# Shaping a minibinder against a bacterial DUF4440 protein

The target is a bacterial protein containing a DUF4440 domain, a domain of unknown function. Its binding site combines a hydrophobic patch, a loop rich in glycine and proline, and an arginine-rich tail.

Target sequence: MVLPPELARVLTDYEAYWKAGDAAALARLFTDDGFVLPPGQPLVRGRAAIQKLYTGPGSPLSLRAFAYAMHGKVGYIIGGFSPERGTPDEGKFTLTLRKDKHGRWLIVSDMDNFNRRRP

The starting binder has 92 residues: QEYSVEEKRKDIEKLFENPDEDTRAELYAKYGFYQIKRMFYFARKYKEIKKIPDPEERRKKKEELLEMAGDKGFDKFGFKSGKELLEYLDKQ

Predicted structure:
């Protein structure tokens, strides 16, 4: 799967900021009133709360895209995540995206969960 | 909800003891998905480092792990830093 460069940047930046443990940079990938919908927890809304959610030590992350679409200023990416490139995915995600007035694609919502479940 | 430092440290020790799925689910619920996910990587690397026979190589690998991880987010588990966590684990 080959993403258009403007969508590929979203995943590339997310990987880099996650690896660096840069929660402020991660939060800036979202729209001002964006959402994270984490597994098994209440949703988190807004850049300040998202930054708090993402605070933690740096660790590797690999994101793979399976599908995307763009129409006007709205788009989505469906993908999978793993701890390291070349390893099996541990989970999957959907990103809903919006293009801002400067031409940047930002995350409106990020929903993900593990591929494995617990009863 | 606030847990004592002792409770937090005992909870994080579970990550280093190869926890079953129920224990992992409890840790995710208690501390958050992303926080525990990041800590699983740290725990895996620590376990790999422990298996290295050469003490000098272990020290170098610990330094590399700490540099990559930085110091943010360990307070949620009752530690001032990744270094303090590693020192704690080495004594267990």
């Amino acid at each position: 799967m080959v993403l258009p460069p403007e969508l590929a940047r979203v995943l590339t930046d997310y990987e880099a900021y996650w690896k660096a443990g840069d929660a402020a940079a991660l939060a800036r990938l979202f729209t001002d009133d964006g959402f994270v919908l984490p597994p098994g927890q209440p949703l988190v809304r807004g850049r300040a709360a998202i930054q708090k959610l993402y605070t933690g030590p740096g660790s590797p992350l690999s994101l793979r895209a399976f599908a995307y679409a763009m129409h006007g200023k709205v788009g989505y990416i469906i993908g999978g995540f793993s701890p390291e490139r070349g390893t099996p995915d541990e989970g999957k995600f959907t990103l809903t995206l919006r293009k801002d007035k400067h031409g940047r694609w930002l995350i409106v919502s990020d929903m993900d969960n593990f591929n494995r479940r617990r009863p | 909800q606030e847990y004592s430092v002792e409770e937090k440290r005992k909870d994080i020790e579970k990550l280093f003891e190869n926890p079953d799925e129920d224990t992992r689910a409890e840790l995710y619920a208690k501390y958050g998905f992303y926080q525990i996910k990041r800590m699983f990587y740290f725990a895996r690397k620590y376990k790999e480092i422990k298996k290295i026979p050469d003490p000098e190589e272990r020290r170098k690998k610990k330094e590399e792990l700490l540099e990559m991880a930085g110091d943010k987010g360990f307070d949620k588990f009752g530690f001032k830093s990744g270094k303090e966590l590693l020192e704690y684990l080495d004594k267990q």

The binder's third helix lies across the target's patch, around Trp18 and Phe114. Its fourth helix meets the target loop from Gly56 to Pro60, and its second faces the tail near Arg116. Each variant makes substitutions in the binder and is compared with the running best. All structures and binding outcomes here are computational predictions, with nothing measured in the lab.

## The third helix and its neighbours

R38Y weakens predicted binding. The binder's Arg38 rests against the target's Trp18, Gly56 and Pro57 and hydrogen-bonds to the backbone of Trp18, Tyr54 and Pro57. Tyrosine yields no reliable pose, so a poor fit for its rigid ring is only an inference.

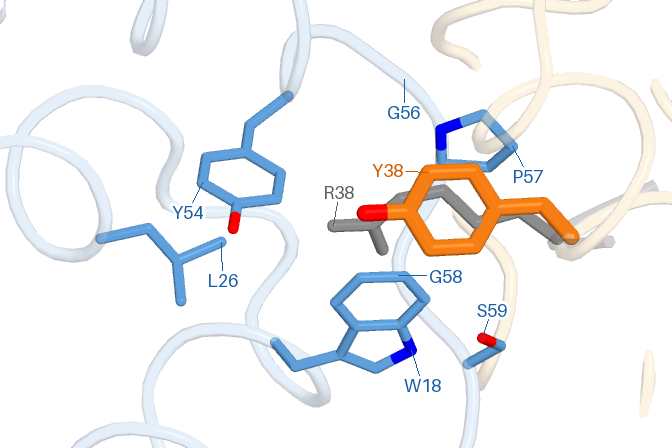
R38Y near the target's Trp18 and Pro57, with the old side chain gray, the new one orange and target residues blue. Here and below, any dashes link polar atoms that lie close in one sampled model; the description keeps to bonds found in a majority of the models.

With R38K, computed binding is essentially unchanged. Lysine keeps the packing and the bond to the target's Pro57, and trades the other backbone bonds for one to Ser59. The exchange looks even, and arginine stays.

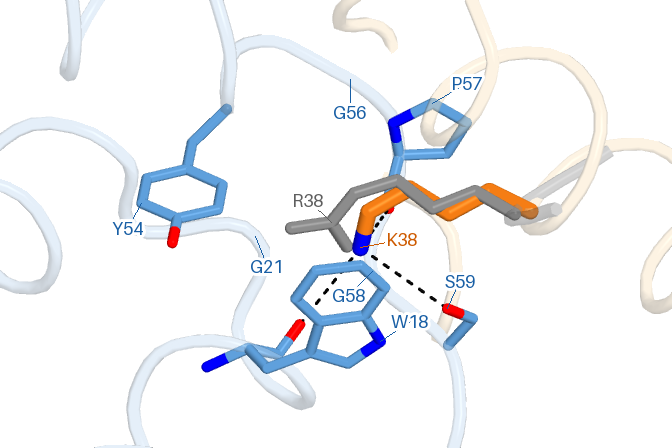
R38K beside the target's Trp18, Pro57 and Ser59.

R38N/A69Q also comes out level in the prediction. The binder shifts, with Asn38 bonding to the target's Pro57 and Ser59, while Gln69 bonds to the Gly58 backbone as Ala69 did. In this pairing, a shorter polar residue can apparently serve at position 38.

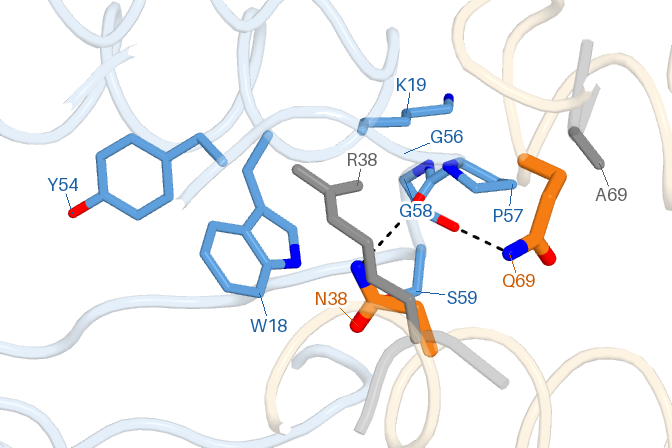
R38N/A69Q with the target's Trp18, Pro57, Gly58 and Ser59.

E21K/G32P/F33D/M68Q makes no real difference to the modelled interface. The binder loses its Glu21 salt bridge to the target's Arg116, Asp33 keeps only part of phenylalanine's packing, and Pro32 and Gln68 just graze the surface. New salt bridges from the binder's Arg24 and Lys45 to the target's Glu90 and Glu84 may compensate. The starting design remains the running best.

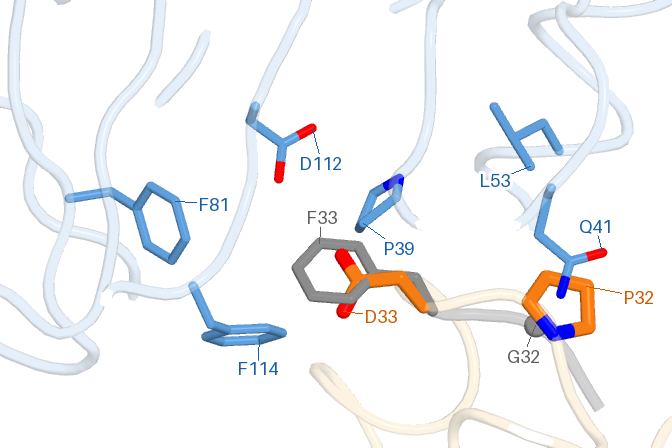
G32P and F33D near the target's Pro39, Gln41 and Phe114.

Predicted binding is stronger with Q35R, which becomes the running best. The binder's Gln35 bonded to the backbone of the target's Leu53, whereas arginine reaches those of Lys52 and Thr55. Its broad guanidinium group plausibly suits the carbonyls exposed where this target helix ends. The gain comes even though the binder's Lys37 loses its salt bridge to the target's Glu90.

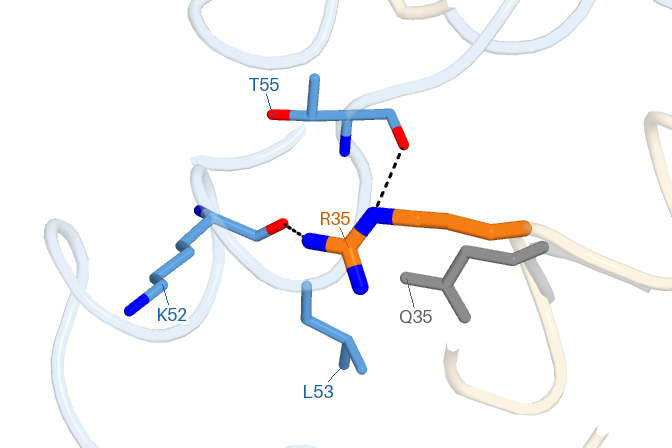
Q35R alongside the target's Lys52, Leu53 and Thr55.

F33T/M39D brings a large predicted loss. The binder's Phe33 covered the target's Pro39 and Phe114, and its Met39 lay against Pro57. Both hydrophobic side chains give way to small polar ones, but the model finds no dependable pose, and the blame cannot be divided.

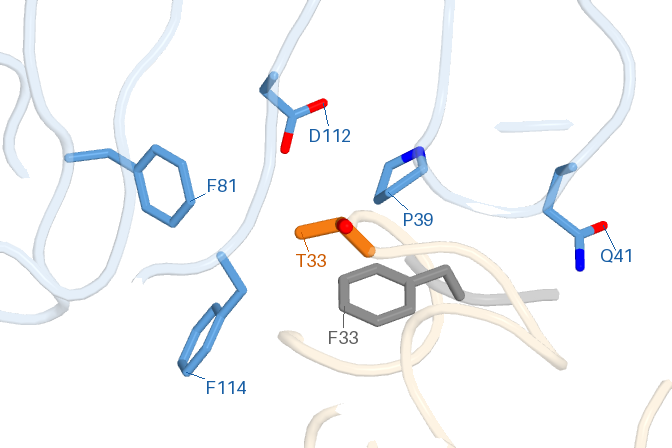
F33T near the target's Pro39 and Phe114.

## Along the loop and the hydrophobic patch

Computed binding goes down with M68K. The binder's Met68 sits against the target's Gly58 and Ser59, while lysine only brushes Gly58 and Lys19. Looser packing is a likely cause, and a positive charge near the target's Lys19 may add to it.

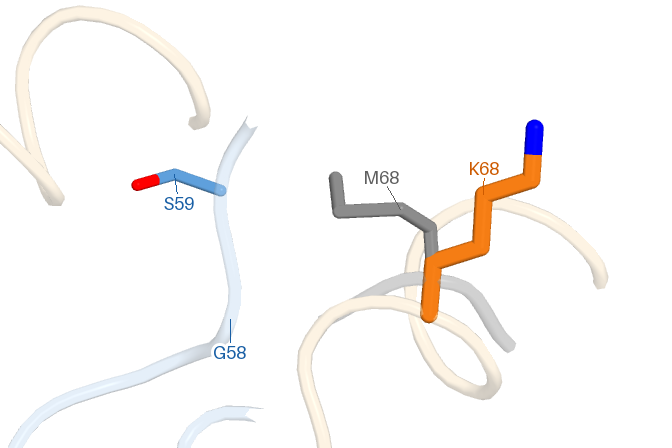
M68K opposite the target's Gly58 and Ser59.

R38K, now on the binder carrying Arg35, comes out ahead in the prediction and is carried forward. Lysine preserves arginine's packing and its backbone bonds to the target's Trp18 and Pro57, and adds a bond to Ser59. The binder's Glu21 also gains a salt bridge to the target's Arg118. This substitution was neutral earlier, so its value seems to depend on its neighbours.

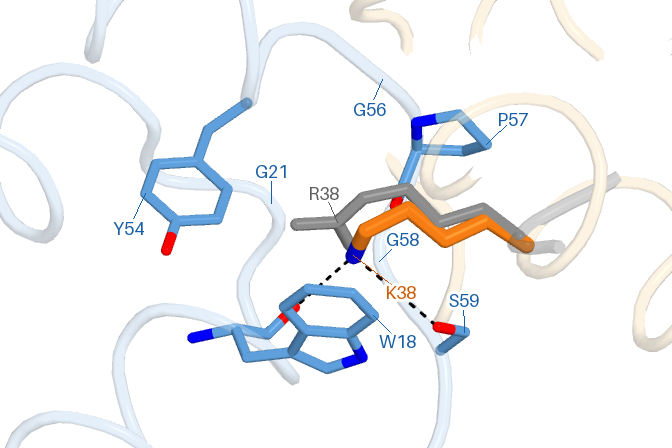
R38K among the target's Trp18, Gly56, Pro57 and Ser59.

The modelled interface deteriorates sharply with R35K. Lysine still bonds to the backbone of the target's Lys52 and Thr55, and adds Leu53, so local contacts do not explain the drop. Farther off, the binder's Tyr28 and Phe33 lose the target's Pro119, and its Tyr34 loses Pro39. Arginine may help seat the whole helix.

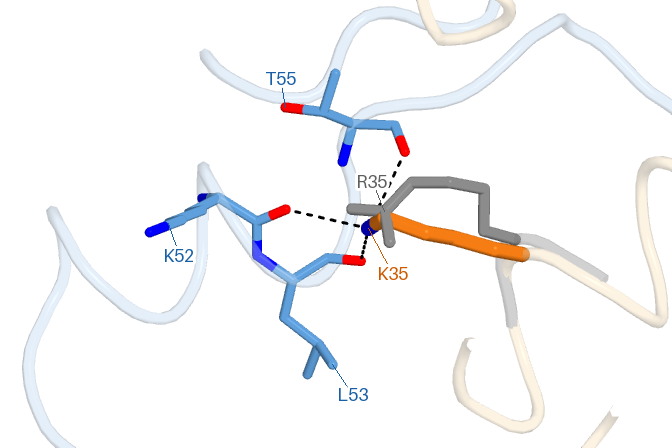
R35K with the target's Lys52, Leu53 and Thr55.

F33W falls behind in the prediction. Like the binder's Phe33, tryptophan contacts the target's Pro39, Phe114 and Pro119, but packing against Gln41 replaces a backbone hydrogen bond to that residue. The larger ring may cost more in fit than it adds in surface.

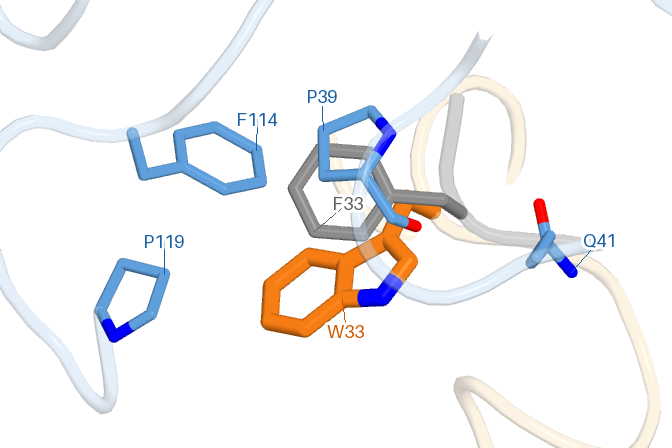
F33W among the target's Pro39, Gln41, Phe114 and Pro119.

For K37I/M68T, predicted binding is weaker. The binder's Lys37 lay against the target's Phe114, which isoleucine hardly reaches, and Thr68 makes only glancing contact with Gly58 and Ser59. Both replacements are shorter, and either could be responsible.

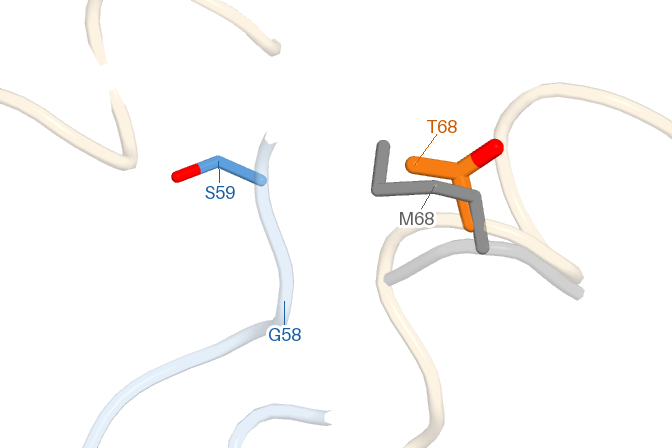
M68T facing the target's Gly58 and Ser59.

A69D sends computed binding far down. The binder's Ala69 forms a backbone-to-backbone hydrogen bond with the target's Gly58. Aspartate loses it and merely skims Pro57, and the binder's Arg35 lets go of the target's Thr55. Glutamine was tolerated here alongside R38N, so the trouble may be negative charge near the loop's carbonyls more than size.

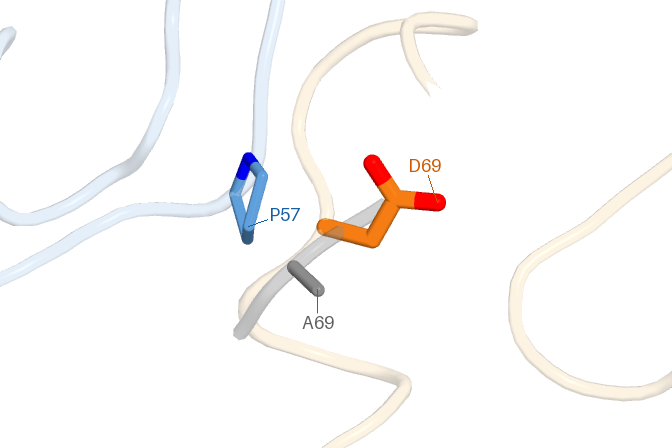
A69D near the target's Pro57, with the old binder laid onto the new pose.

## From the target's tail back to the loop

R24Y makes predicted binding much weaker. The binder's Arg24 bonded to the backbone of the target's last residue, Pro119, whereas tyrosine settles against Phe114. The binder's Glu21 and Tyr28 also lose their links to the target's Arg118 and Pro119. The new aromatic contact apparently cannot make up for a looser hold on the tail.

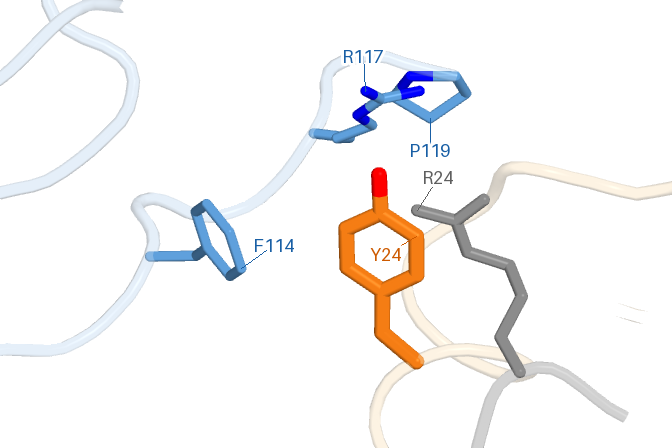
R24Y near the target's Phe114, Arg117 and Pro119.

K38W produces a steep predicted loss. The binder's Lys38 fitted between the target's Trp18 and the loop, donating hydrogen bonds there. As with tyrosine, no trustworthy pose emerges, which suggests that this space does not accept bulky rings.

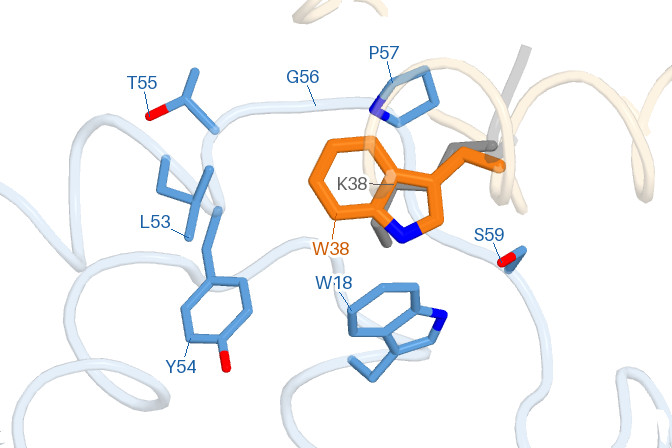
K38W by the target's Trp18, Gly56, Pro57 and Ser59.

With E21Q/F33Y, the modelled interface deteriorates. The binder's Gln21 touches the target's Arg117 but gives up glutamate's salt bridge to Arg118. Tyr33 gains a hydrogen bond to the target's Asp112 while losing Gln41 and Pro119. The new bond does not rescue the pair, though neither substitution is isolated.

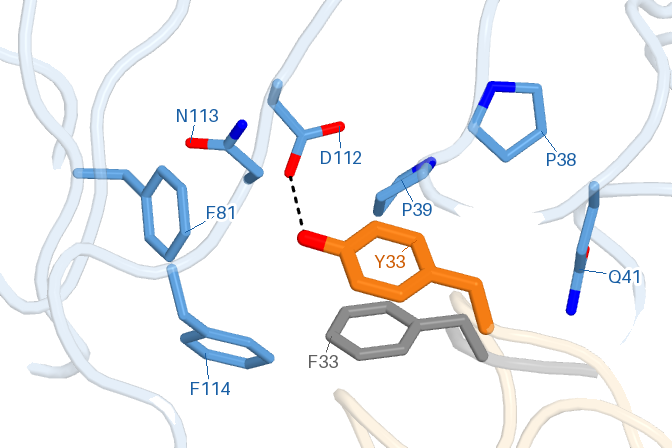
F33Y near the target's Pro39, Asp112 and Phe114.

M39I lands far behind in the prediction. Both side chains touch the target's Pro57, so that contact does not account for it. However, the binder's Tyr34 loses the target's Pro38 and Pro39, and its Arg24 loses Pro119. Isoleucine branches close to the backbone and may seat the helix differently from flexible methionine.

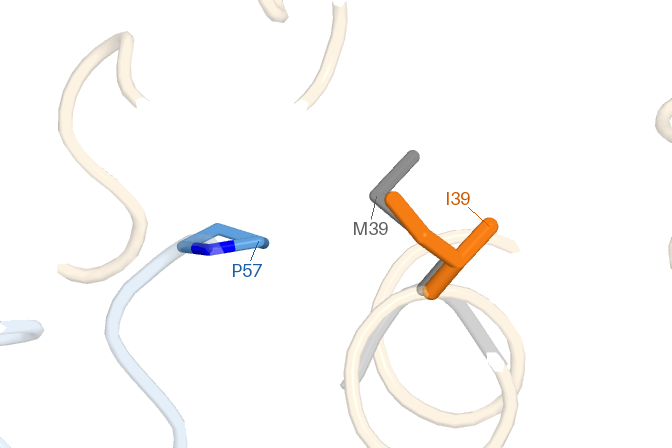
M39I next to the target's Pro57.

A29P/M68I improves the modelled interface and becomes the running best. The binder's Ile68 moves its packing along the target loop, from Gly58 and Ser59 to Ser59 and Pro60, a natural hydrophobic partner. Pro29 has no lasting target contact, where alanine grazed Gln41, but it could reshape the second helix. Indeed, the binder's Glu21 switches from the target's Arg118 to Arg116, and its Arg24 from Pro119 to Phe114. Either substitution could supply the gain.

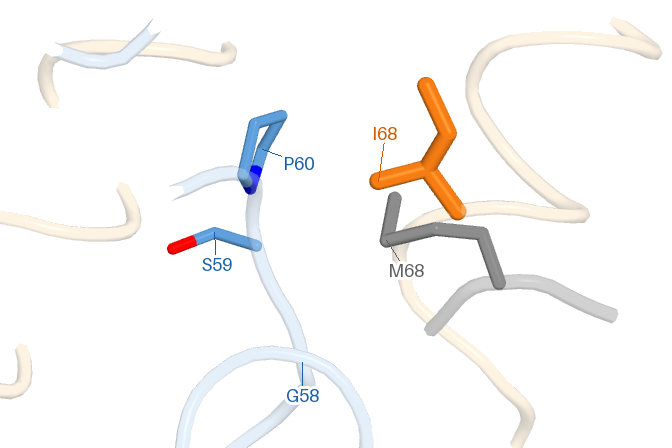
M68I against the target's Gly58, Ser59 and Pro60.

Computed binding goes up with A25E/E26K/Y34F/K51N, and all four substitutions are kept. Where alanine made no stable contact, the binder's Glu25 forms a salt bridge with the target's Arg116, as Glu21 and Asp22 now do too. The binder's Phe34 retains tyrosine's packing on the target's Trp18, Val36, Leu53 and Tyr54 without the hydrogen bond to Asp112. Positions 26 and 51 stay off the interface. The acidic cluster is an appealing explanation, but the effects cannot be separated.

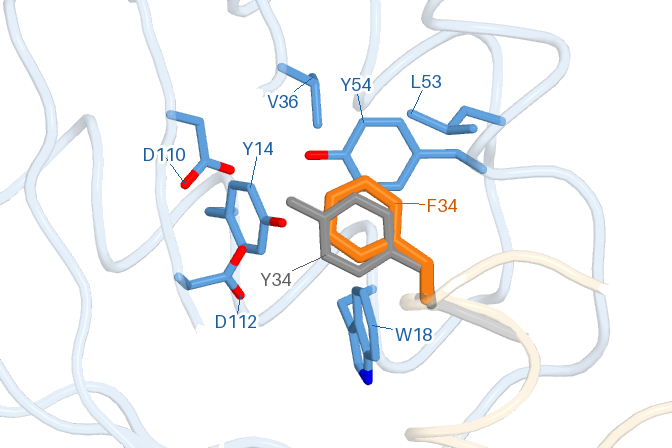
Y34F among the target's Trp18, Val36, Leu53, Tyr54 and Asp112.

D22Q/R35S/K37F/K38I weakens predicted binding severely. The binder's Gln22 and Ser35 disengage from the target, and Ile38 keeps its packing but loses the bond to the target's Pro57. The binder's Phe37 reaches more of the target, including Leu61 and Pro83, but forfeits lysine's salt bridge to Asp112. Extra hydrophobic contact seems a poor exchange for these polar links taken together.

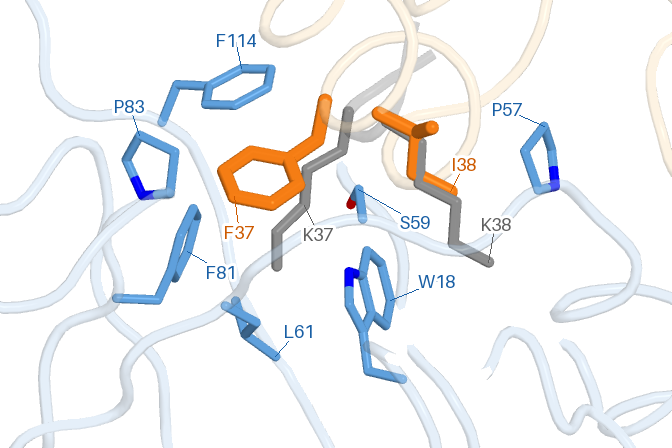
K37F and K38I near the target's Trp18, Pro57, Phe81 and Phe114.

## The interface as a whole

The best design overall combines A25E/E26K/A29P/Y34F/Q35R/R38K/K51N/M68I. Its predicted binding is far stronger than that of the starting binder, and its interface is modelled with confidence.

Final sequence: QEYSVEEKRKDIEKLFENPDEDTREKLYPKYGFFRIKKMFYFARKYKEIKNIPDPEERRKKKEELLEIAGDKGFDKFGFKSGKELLEYLDKQ

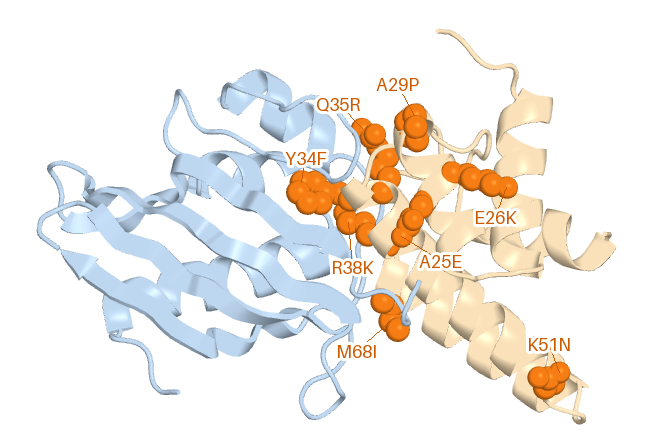
The final complex, with the target pale blue, the binder pale orange and side chains that differ from the start as orange spheres.

The predictions favor a third helix that combines hydrophobic packing with hydrogen bonds to the target's backbone. Phenylalanines at binder positions 33 and 34 cover the target's Pro39, Phe114, Trp18 and Leu53, although 33 tolerated aspartate in one combination. The clearest single-substitution gains are arginine at 35, reaching the target's Lys52 and Thr55, and then lysine at 38, beside Trp18 and Pro57. The binder's Lys37 lies along target aromatics and pairs its charge with Asp112.

At the target loop, the predictions favor methionine at binder position 39, a hydrophobic residue such as isoleucine at 68, and an intact backbone bond from Ala69 to the target's Gly58. At the tail, they favor keeping the binder's Arg24, with acidic residues at 21, 22 and 25 around the target's Arg116, though support for that cluster comes from combined substitutions.

In the binder, they argue against bulky rings at 38, tryptophan at 33, tyrosine at 24, lysine at 35 or 68, isoleucine at 39 and aspartate at 69. Even a conservative swap deserves checking, since it can keep its own contacts while loosening others across the interface.